# Redesigning a nanobody against a helix-turn-helix regulator

The target is a helix-turn-helix transcriptional regulator from Bifidobacterium adolescentis.

Target sequence: MQIIGYMTSHRKQHLEATDVAREFGYGREHFCRLFRKATGKTFKEFLTDLRLDDACRKLSGSSVSIASIARECGFPDTRALQTAVQRKYGIRAQEYRERYENRN

Starting nanobody, numbered sequentially along the chain: QVQLQESGGGLVQAGGSLRLSCAASAALSDLFIVGWYRQAPGKERAAAAAALRRGSTFAADSVKGRFTISRDNAKNTVYLQMNSLKPEDTAVYYCAANNEDSPYTPYWGQGTQVTVSS

Structure prediction before any mutation:
Amino acid sequence: MQIIGYMTSHRKQHLEATDVAREFGYGREHFCRLFRKATGKTFKEFLTDLRLDDACRKLSGSSVSIASIARECGFPDTRALQTAVQRKYGIRAQEYRERYENRN
Amino acid sequence: QVQLQESGGGLVQAGGSLRLSCAASAALSDLFIVGWYRQAPGKERAAAAAALRRGSTFAADSVKGRFTISRDNAKNTVYLQMNSLKPEDTAVYYCAANNEDSPYTPYWGQGTQVTVSS
């Protein structure tokens, strides 16, 4: 419960499953199993979805460069953002922006 | 302060369905994540399902495929459709939400009882 709040508040920073597990007093393997059972997703998948939600809002609602959006939203680089957009929407970030401009 | 009010709980036979509603006092677009948690007797409160502002959803393995979360932004209301209910789903169901300004402290509803009889 508070773990999801913690991830939400720290989604734009470097964040590893090990760090979150330690914060809440869990061993890493136990944390990962519990997290997957509770959310239906791995830690990394969940974190990527949180970051992508922010990124897509910036893509559709601003002219900020894609590289800057990746940094601001916590992606390690622009390629990671592009991979996440492509995986979820089947298009690249620039095309997402063009299709969904002025949507929030 | 965001106020959340749950409704739609009740008694249902195993295999049946219920739809829970959660009315929010603030625009849903201001809430980063909204979800449903449940607490069975003698257990700690656990996540059941959640939705991000832009539509990504999450569900616990125990309810995956049976529970569907959705939002109606015009009504500031989040729904939990619960199908194929099992006695193990018996719990108090709570609506919870976080905004970016209060990330550690979710806003909680009062809870609604769901009881599934065998």

Every structure and binding outcome here comes from computation, not experiment.

## 1. F32N+L52R

With F32N+L52R, the binder is predicted to lose affinity relative to the baseline, the best design so far and at present the starting one. Originally, F32 in CDR1 rests against target T8, R11 and L50, while L52 in CDR2 lies across target D49, L50 and D53. The candidate cannot be placed reliably on the target, so its new contacts are unknown. Making both neighbours of target L50 polar plausibly removes useful hydrophobic burial, but the pair does not tell us which substitution is responsible.

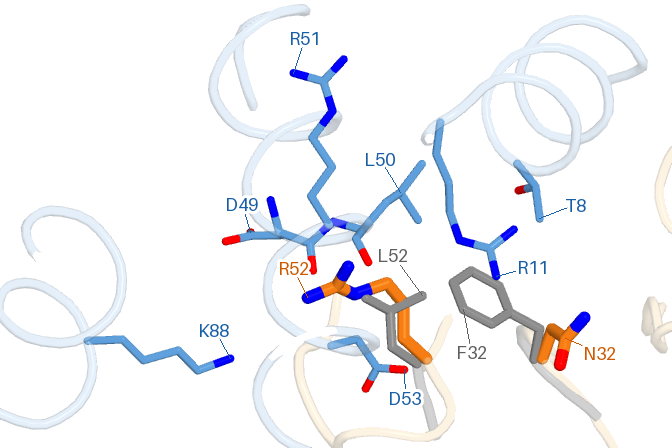
F32N+L52R laid onto the earlier pose near target T8, R11, D49, L50 and D53, with old side chains gray, new ones orange and target residues blue. These views use one predicted model apiece and draw its polar contacts as dashes; the text counts only contacts that most of the models share.

## 2. A59Y

A59Y comes out as beneficial for predicted binding and joins the baseline. This CDR2 position makes backbone-to-backbone hydrogen bonds with target T39 and G40, whether it carries alanine or tyrosine. The ring picks up no new target contact, and binder Y104 loses its contact with target S9, so the contacts do not explain the gain. The larger side chain may steady this stretch of the nanobody, though that is conjecture.

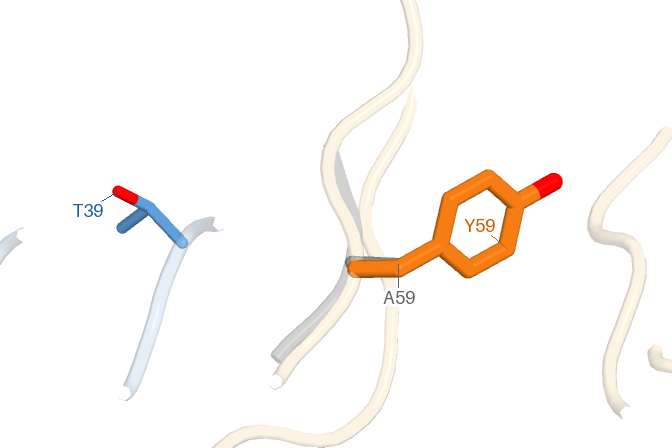
A59Y beside target T39.

## 3. S29D+F32Y

Modelling S29D+F32Y suggests that it hurts binding badly, and the baseline stands. Both positions are in CDR1, where S29 only grazes target R57 and F32 now contacts target T8, R11, L50 and D53. The candidate has no dependable binding mode. An aspartate near an arginine looks attractive on paper, but the tyrosine also brings a hydroxyl into a partly buried site where it may find no partner. Either substitution could account for the loss.

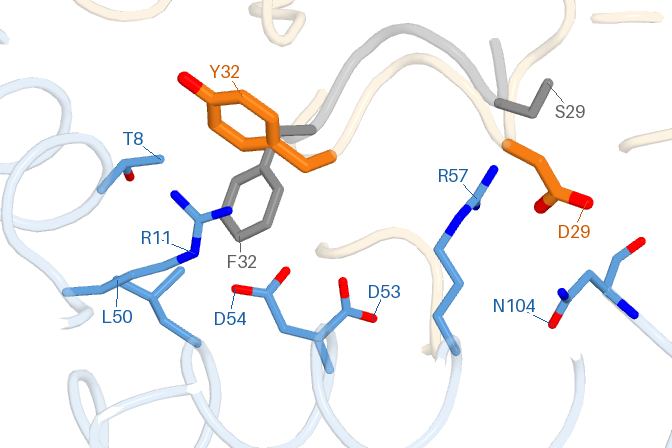
S29D+F32Y with target T8, R11, L50, D53, D54 and R57.

## 4. R54F+Y104E

I'd call R54F+Y104E a winner for predicted binding, by a wide margin, and both substitutions are carried forward. In CDR2, R54 lies along target D53, C56 and R57, with its positive charge close to target R103. F54 covers the same patch without that repulsion, keeps the backbone hydrogen bond to target D53 and adds one to target Y89. Next door, binder R53 gains a backbone hydrogen bond and closer contact with target D53.

In CDR3, Y104 has been only brushing target Q2, whereas E104 sits against target S9 and hydrogen-bonds to it. Binder P103 also reaches target T8. Both loops look better seated, so I cannot divide the credit between the substitutions.

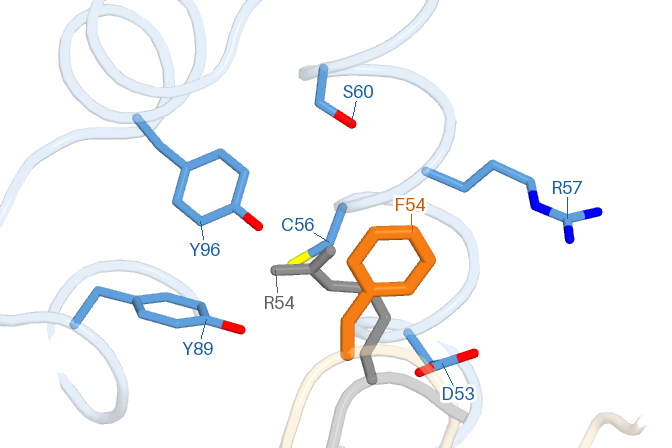
R54F among target D53, C56, R57, S60, Y89 and Y96.

## 5. F32I

Between the baseline and F32I, the predicted better binder is F32I, which becomes the new baseline. The isoleucine keeps the phenylalanine's contacts with target T8 and R11 but no longer reaches L50 or D53. Around it, binder D30 forms a salt bridge with target R57, while binder E100 loses its own to that residue. Binder E104 trades its hydrogen bond to target S9 for contact with G5 and Y6, and binder P103 leaves target T8.

My reading is that a compact, branched hydrophobe lets the loops settle more comfortably, even though it touches less of the target itself.

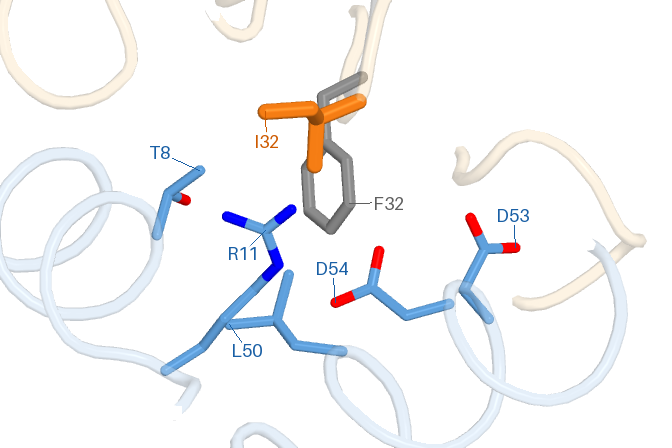
F32I with target T8, R11, L50, D53 and D54.

## 6. F58H

After F58H, the expected affinity falls below that of the baseline, so the phenylalanine stays. F58, in CDR2, nestles against target T39, K41, F46 and D49. Histidine loses T39, keeps the others and adds a hydrogen bond to D49. That bond probably cannot repay the cost of stripping water from polar groups and putting a less hydrophobic ring beside target F46.

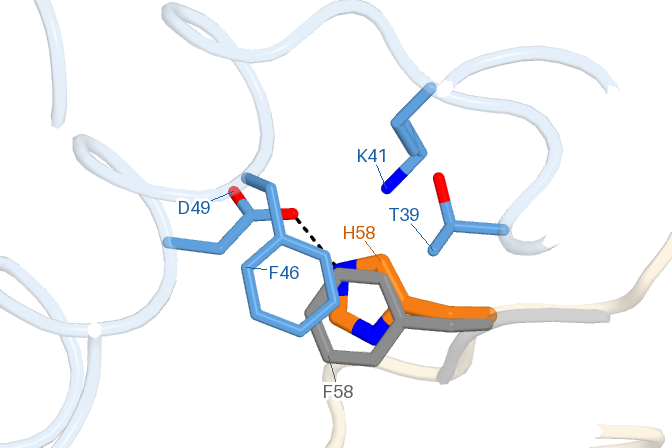
F58H with target T39, K41, F46 and D49.

## 7. L52R

On its own, L52R is computed to be strongly detrimental and is dropped. The leucine spans target D49, L50 and D53, and with arginine in its place the model finds no convincing arrangement of the complex. The flanking aspartates might seem to invite a positive charge. I infer that what counts here is a snug nonpolar fit against target L50, which a long, charged side chain cannot supply.

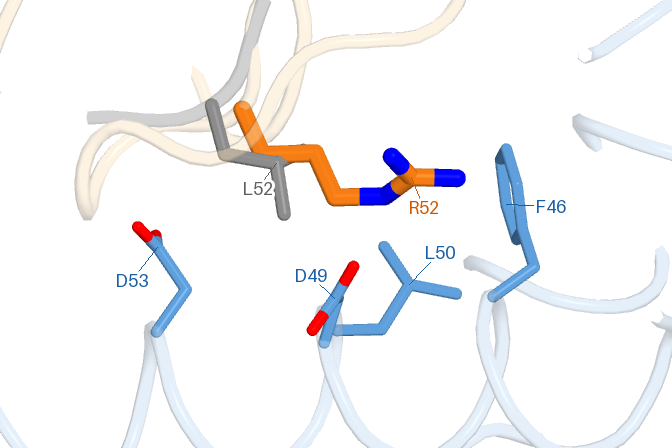
L52R laid onto the earlier pose, with target F46, D49, L50 and D53.

## 8. P103L

When P103L is evaluated, it weakens predicted binding, and the baseline keeps its proline. Either side chain at this CDR3 position touches target S9, so the leucine buys no additional partner. Binder E104 regains its hydrogen bond to target S9, but binder I32 loses contact with target R11. Proline restricts the backbone, and its main contribution may be to hold the loop in a useful shape.

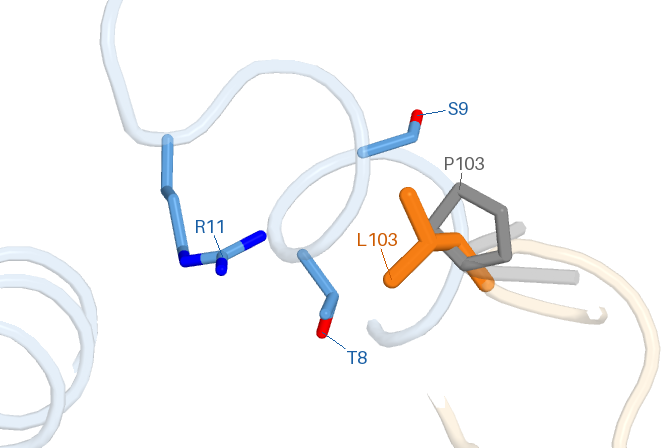
P103L near target T8, S9 and R11.

## 9. L52E

I'd count L52E as a heavy loser in predicted affinity, leaving the baseline unchanged. Once again, removing the leucine from target D49, L50 and D53 leaves the binder without a trustworthy placement. A glutamate in that spot would face acidic neighbours. Since arginine also fares badly, though, the shared problem is probably the replacement of a buried hydrophobe with a charge of either sign.

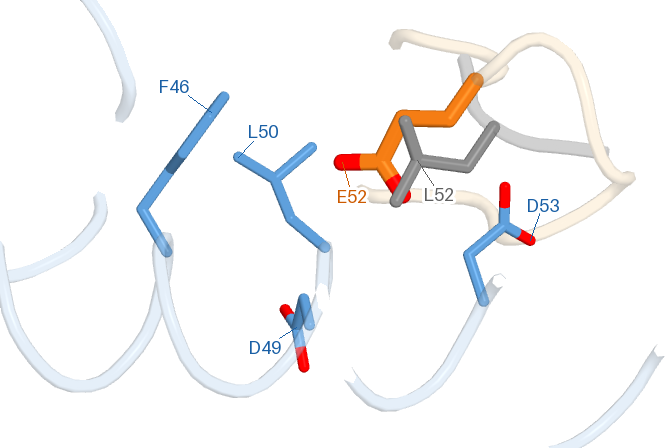
L52E with target F46, D49, L50 and D53.

## 10. S56Q

Of the baseline and S56Q, neither is predicted to bind appreciably better, and serine is retained. S56, in CDR2, touches target D49 and hydrogen-bonds to target K88. Glutamine preserves both interactions and adds a hydrogen bond to D49. The site seems to accept a longer polar side chain, with the extra bond perhaps offset by the cost of ordering it and displacing water.

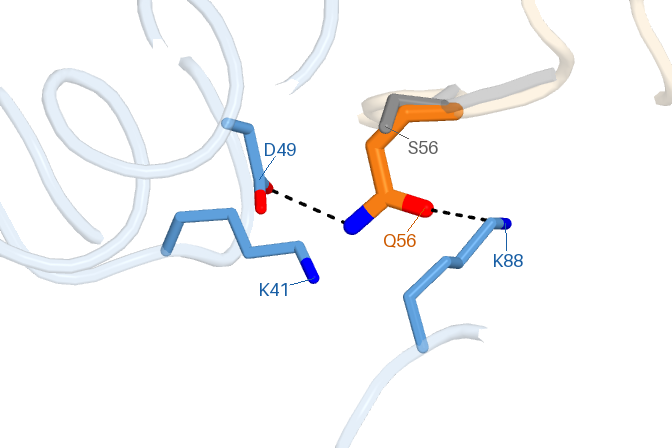
S56Q with target K41, D49 and K88.

## 11. F58Y

With F58Y, modelled affinity drops relative to the baseline, and the substitution is not kept. Tyrosine retains the phenylalanine's contacts with target T39, K41, F46 and D49, and it hydrogen-bonds to D49. Elsewhere, binder I33 gains contact with target F46, but binder F54 loses its backbone bond to target Y89 and binder S56 comes away from target D49. Accommodating the hydroxyl appears to shift CDR2. As with histidine, a bond to D49 brings no net benefit.

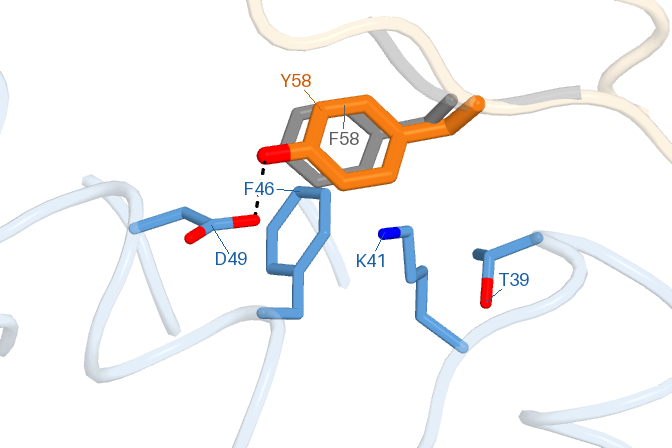
F58Y with target T39, K41, F46 and D49.

## 12. R53K+F54R

The computed verdict on R53K+F54R is severely detrimental, so the baseline holds. Binder R53 forms salt bridges with target D53 and D54 and a backbone hydrogen bond to D53, despite lying near target R11 and R57. Lysine loses those favourable interactions while remaining close to the positive R57.

At binder position 54, arginine still covers target D53, C56 and R57 but lacks the backbone bond to Y89. Binder S29 and D30 also let go of target R57, and binder E104 leaves target Y6, although binder P103 gains T8. The lost salt bridges are a likely cost, but this candidate also reverses part of an earlier improvement, so lysine cannot take all the blame.

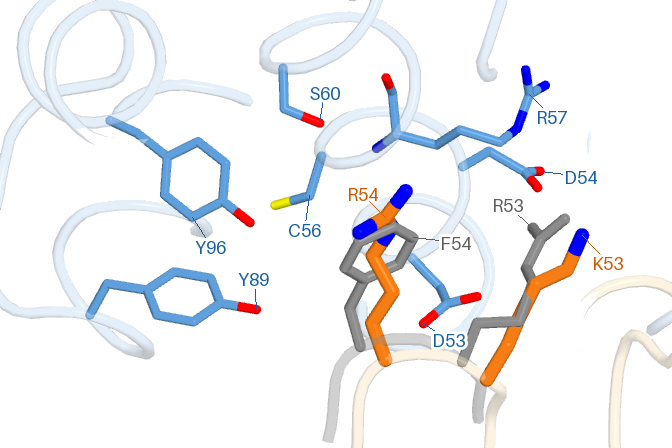
R53K+F54R with target D53, D54, C56, R57, Y89 and Y96.

## 13. I32L+S56G

In the model, I32L+S56G does serious harm to binding, and neither substitution is adopted. Leucine touches target T8 and R11 just as isoleucine does. Glycine, however, gives up the serine's contact with target D49 and its hydrogen bond to K88, which it now merely skims. CDR3 adjusts too, with binder E100 switching its salt bridge from target R11 to R57.

The missing serine interactions and a more flexible CDR2 offer the simplest explanation. The altered branching at binder position 32 could also matter.

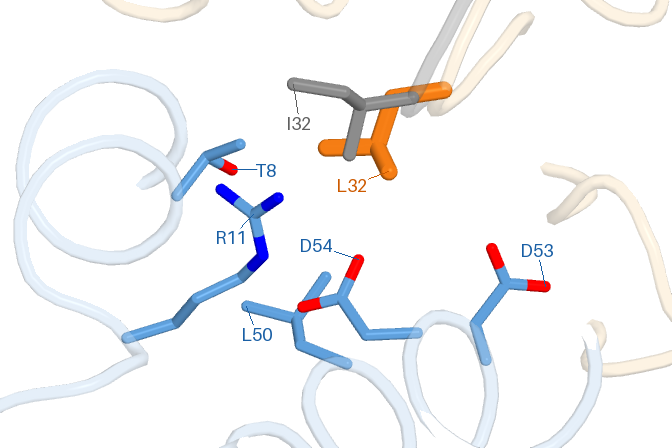
I32L with target T8, R11, L50, D53 and D54.

## 14. F54E+E104G

I'd put F54E+E104G on the losing side for predicted binding, and the baseline is unchanged. Binder E54 keeps the backbone hydrogen bond to target D53 but places a negative charge beside it, and it loses the phenylalanine's contacts with C56, R57 and Y89. Binder S29 and D30 release target R57, which binder R53 now touches. Meanwhile, G104 makes only glancing contact with target G5, Y6 and S9, where the glutamate sat firmly. Both sites lose coverage, and either may contribute to the decline.

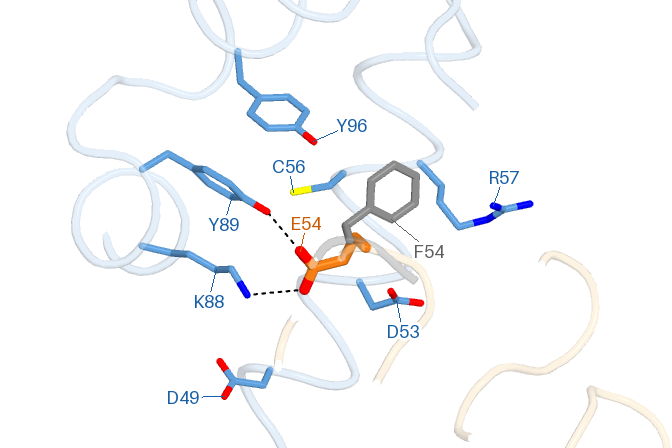
F54E with target D53, C56, R57, K88, Y89 and Y96.

## 15. N98L

Comparing the baseline with N98L, the predicted better binder is the baseline, so asparagine remains. N98, in CDR3, scarcely reaches target G5 and T8, whereas leucine makes nonpolar contact with target M1 and I4. Binder I33 also gains target L50, and binder Y37 hydrogen-bonds to the backbone of target M1.

Against that, binder D30 loses its salt bridge to target R57, binder E100 moves from target R11 to R57, and binder E104 leaves target G5. The new hydrophobic contacts seem to come at the expense of a better arrangement of the surrounding loops.

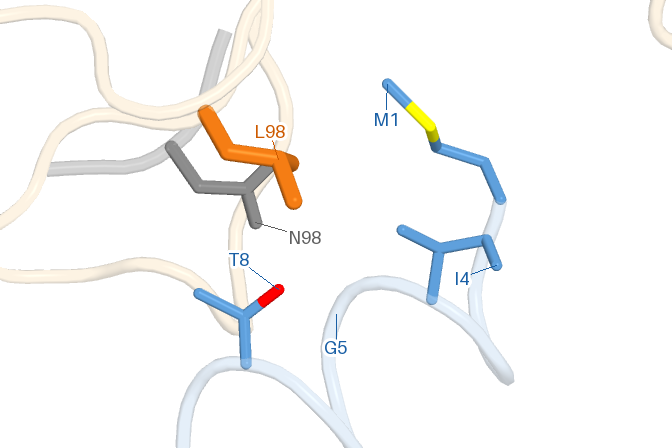
N98L with target M1, I4, G5 and T8.

## 16. F58W

After F58W, predicted affinity falls far below that of the baseline, and phenylalanine stays. Tryptophan keeps target K41, F46 and D49, reaches L50 and hydrogen-bonds to D49, but it loses T39. The contacts alone do not explain so large a drop, though the bulkier ring may fit poorly. Histidine, tyrosine and tryptophan all add a polar group that bonds to D49, and all fare worse, which suggests that this site prefers a wholly nonpolar ring.

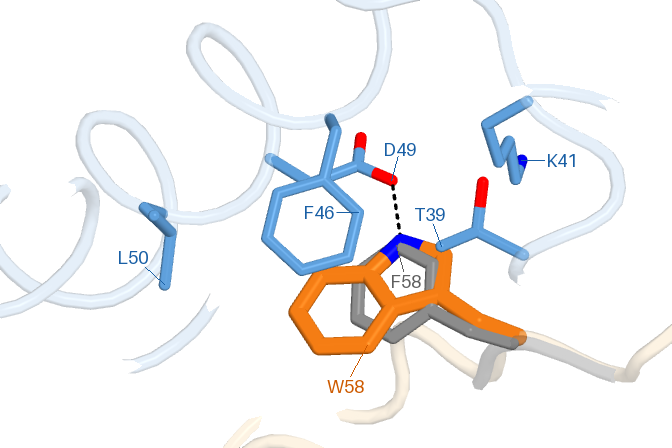
F58W with target T39, K41, F46, D49 and L50.

## 17. F54M

F54M proves inconsequential for computed affinity, so the baseline retains F54. Methionine covers target D53, C56 and R57 and keeps the backbone hydrogen bond to D53. The bond to target Y89 disappears, as does binder D30's salt bridge with target R57, while binder R53 gains contact with R57. Neither lost interaction therefore looks essential. A sizeable uncharged side chain seems to be enough here, aromatic or not.

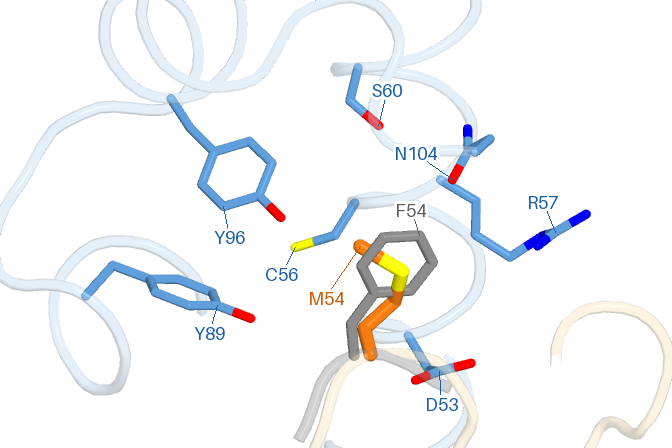
F54M with target D53, C56, R57, S60, Y89 and Y96.

## The resulting design

The best design overall is candidate 5, carrying F32I+R54F+A59Y+Y104E. It is predicted to bind far better than the starting nanobody, and its interface is modelled with confidence.

Final sequence: QVQLQESGGGLVQAGGSLRLSCAASAALSDLIIVGWYRQAPGKERAAAAAALRFGSTFYADSVKGRFTISRDNAKNTVYLQMNSLKPEDTAVYYCAANNEDSPETPYWGQGTQVTVSS

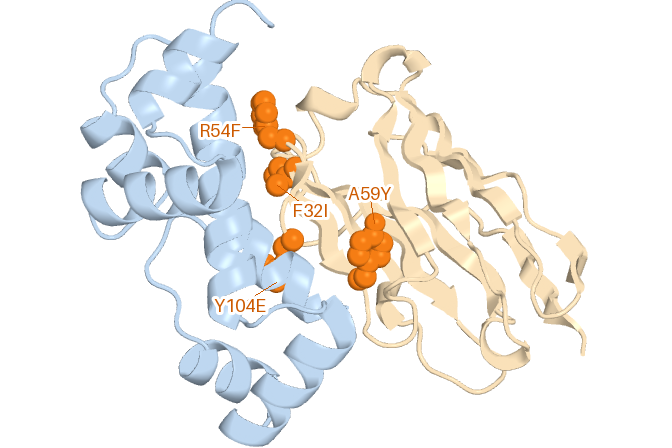
The whole final complex, with the target pale blue, the binder pale orange and side chains that differ from the start as orange spheres.

## What this target wants from a binder

The predictions favor an interface centred on CDR2, with nonpolar side chains lying along the target helix that runs from F46 to R57. Binder position 52 wants leucine against target L50, and position 58 wants phenylalanine beside target F46. Position 54 does about equally well with phenylalanine or methionine over target C56 and R57.

Around this core, the modelled preference is for binder R53 to pair with target D53 and D54, and for serine or glutamine at binder position 56 to bond with target K88. Binder residues 59 to 61 meet the backbone of target K37 to G40, with tyrosine preferred to alanine at 59 for reasons the contacts leave open.

The target's N-terminal helix is best met by binder I32 against T8 and R11 and binder P103 against S9, with asparagine kept at binder position 98. Binder E104 lies along target G5, Y6 and S9, although its benefit is never tested alone.

The predictions argue against charge at binder position 52 and against polar or larger rings at 58. Charge at 54 and glycine at 56 or 104 also look unfavourable, but that evidence comes only from paired substitutions. An extra hydrogen bond to target D49 never improves predicted binding here, so preserving the nonpolar fit should take priority over adding one.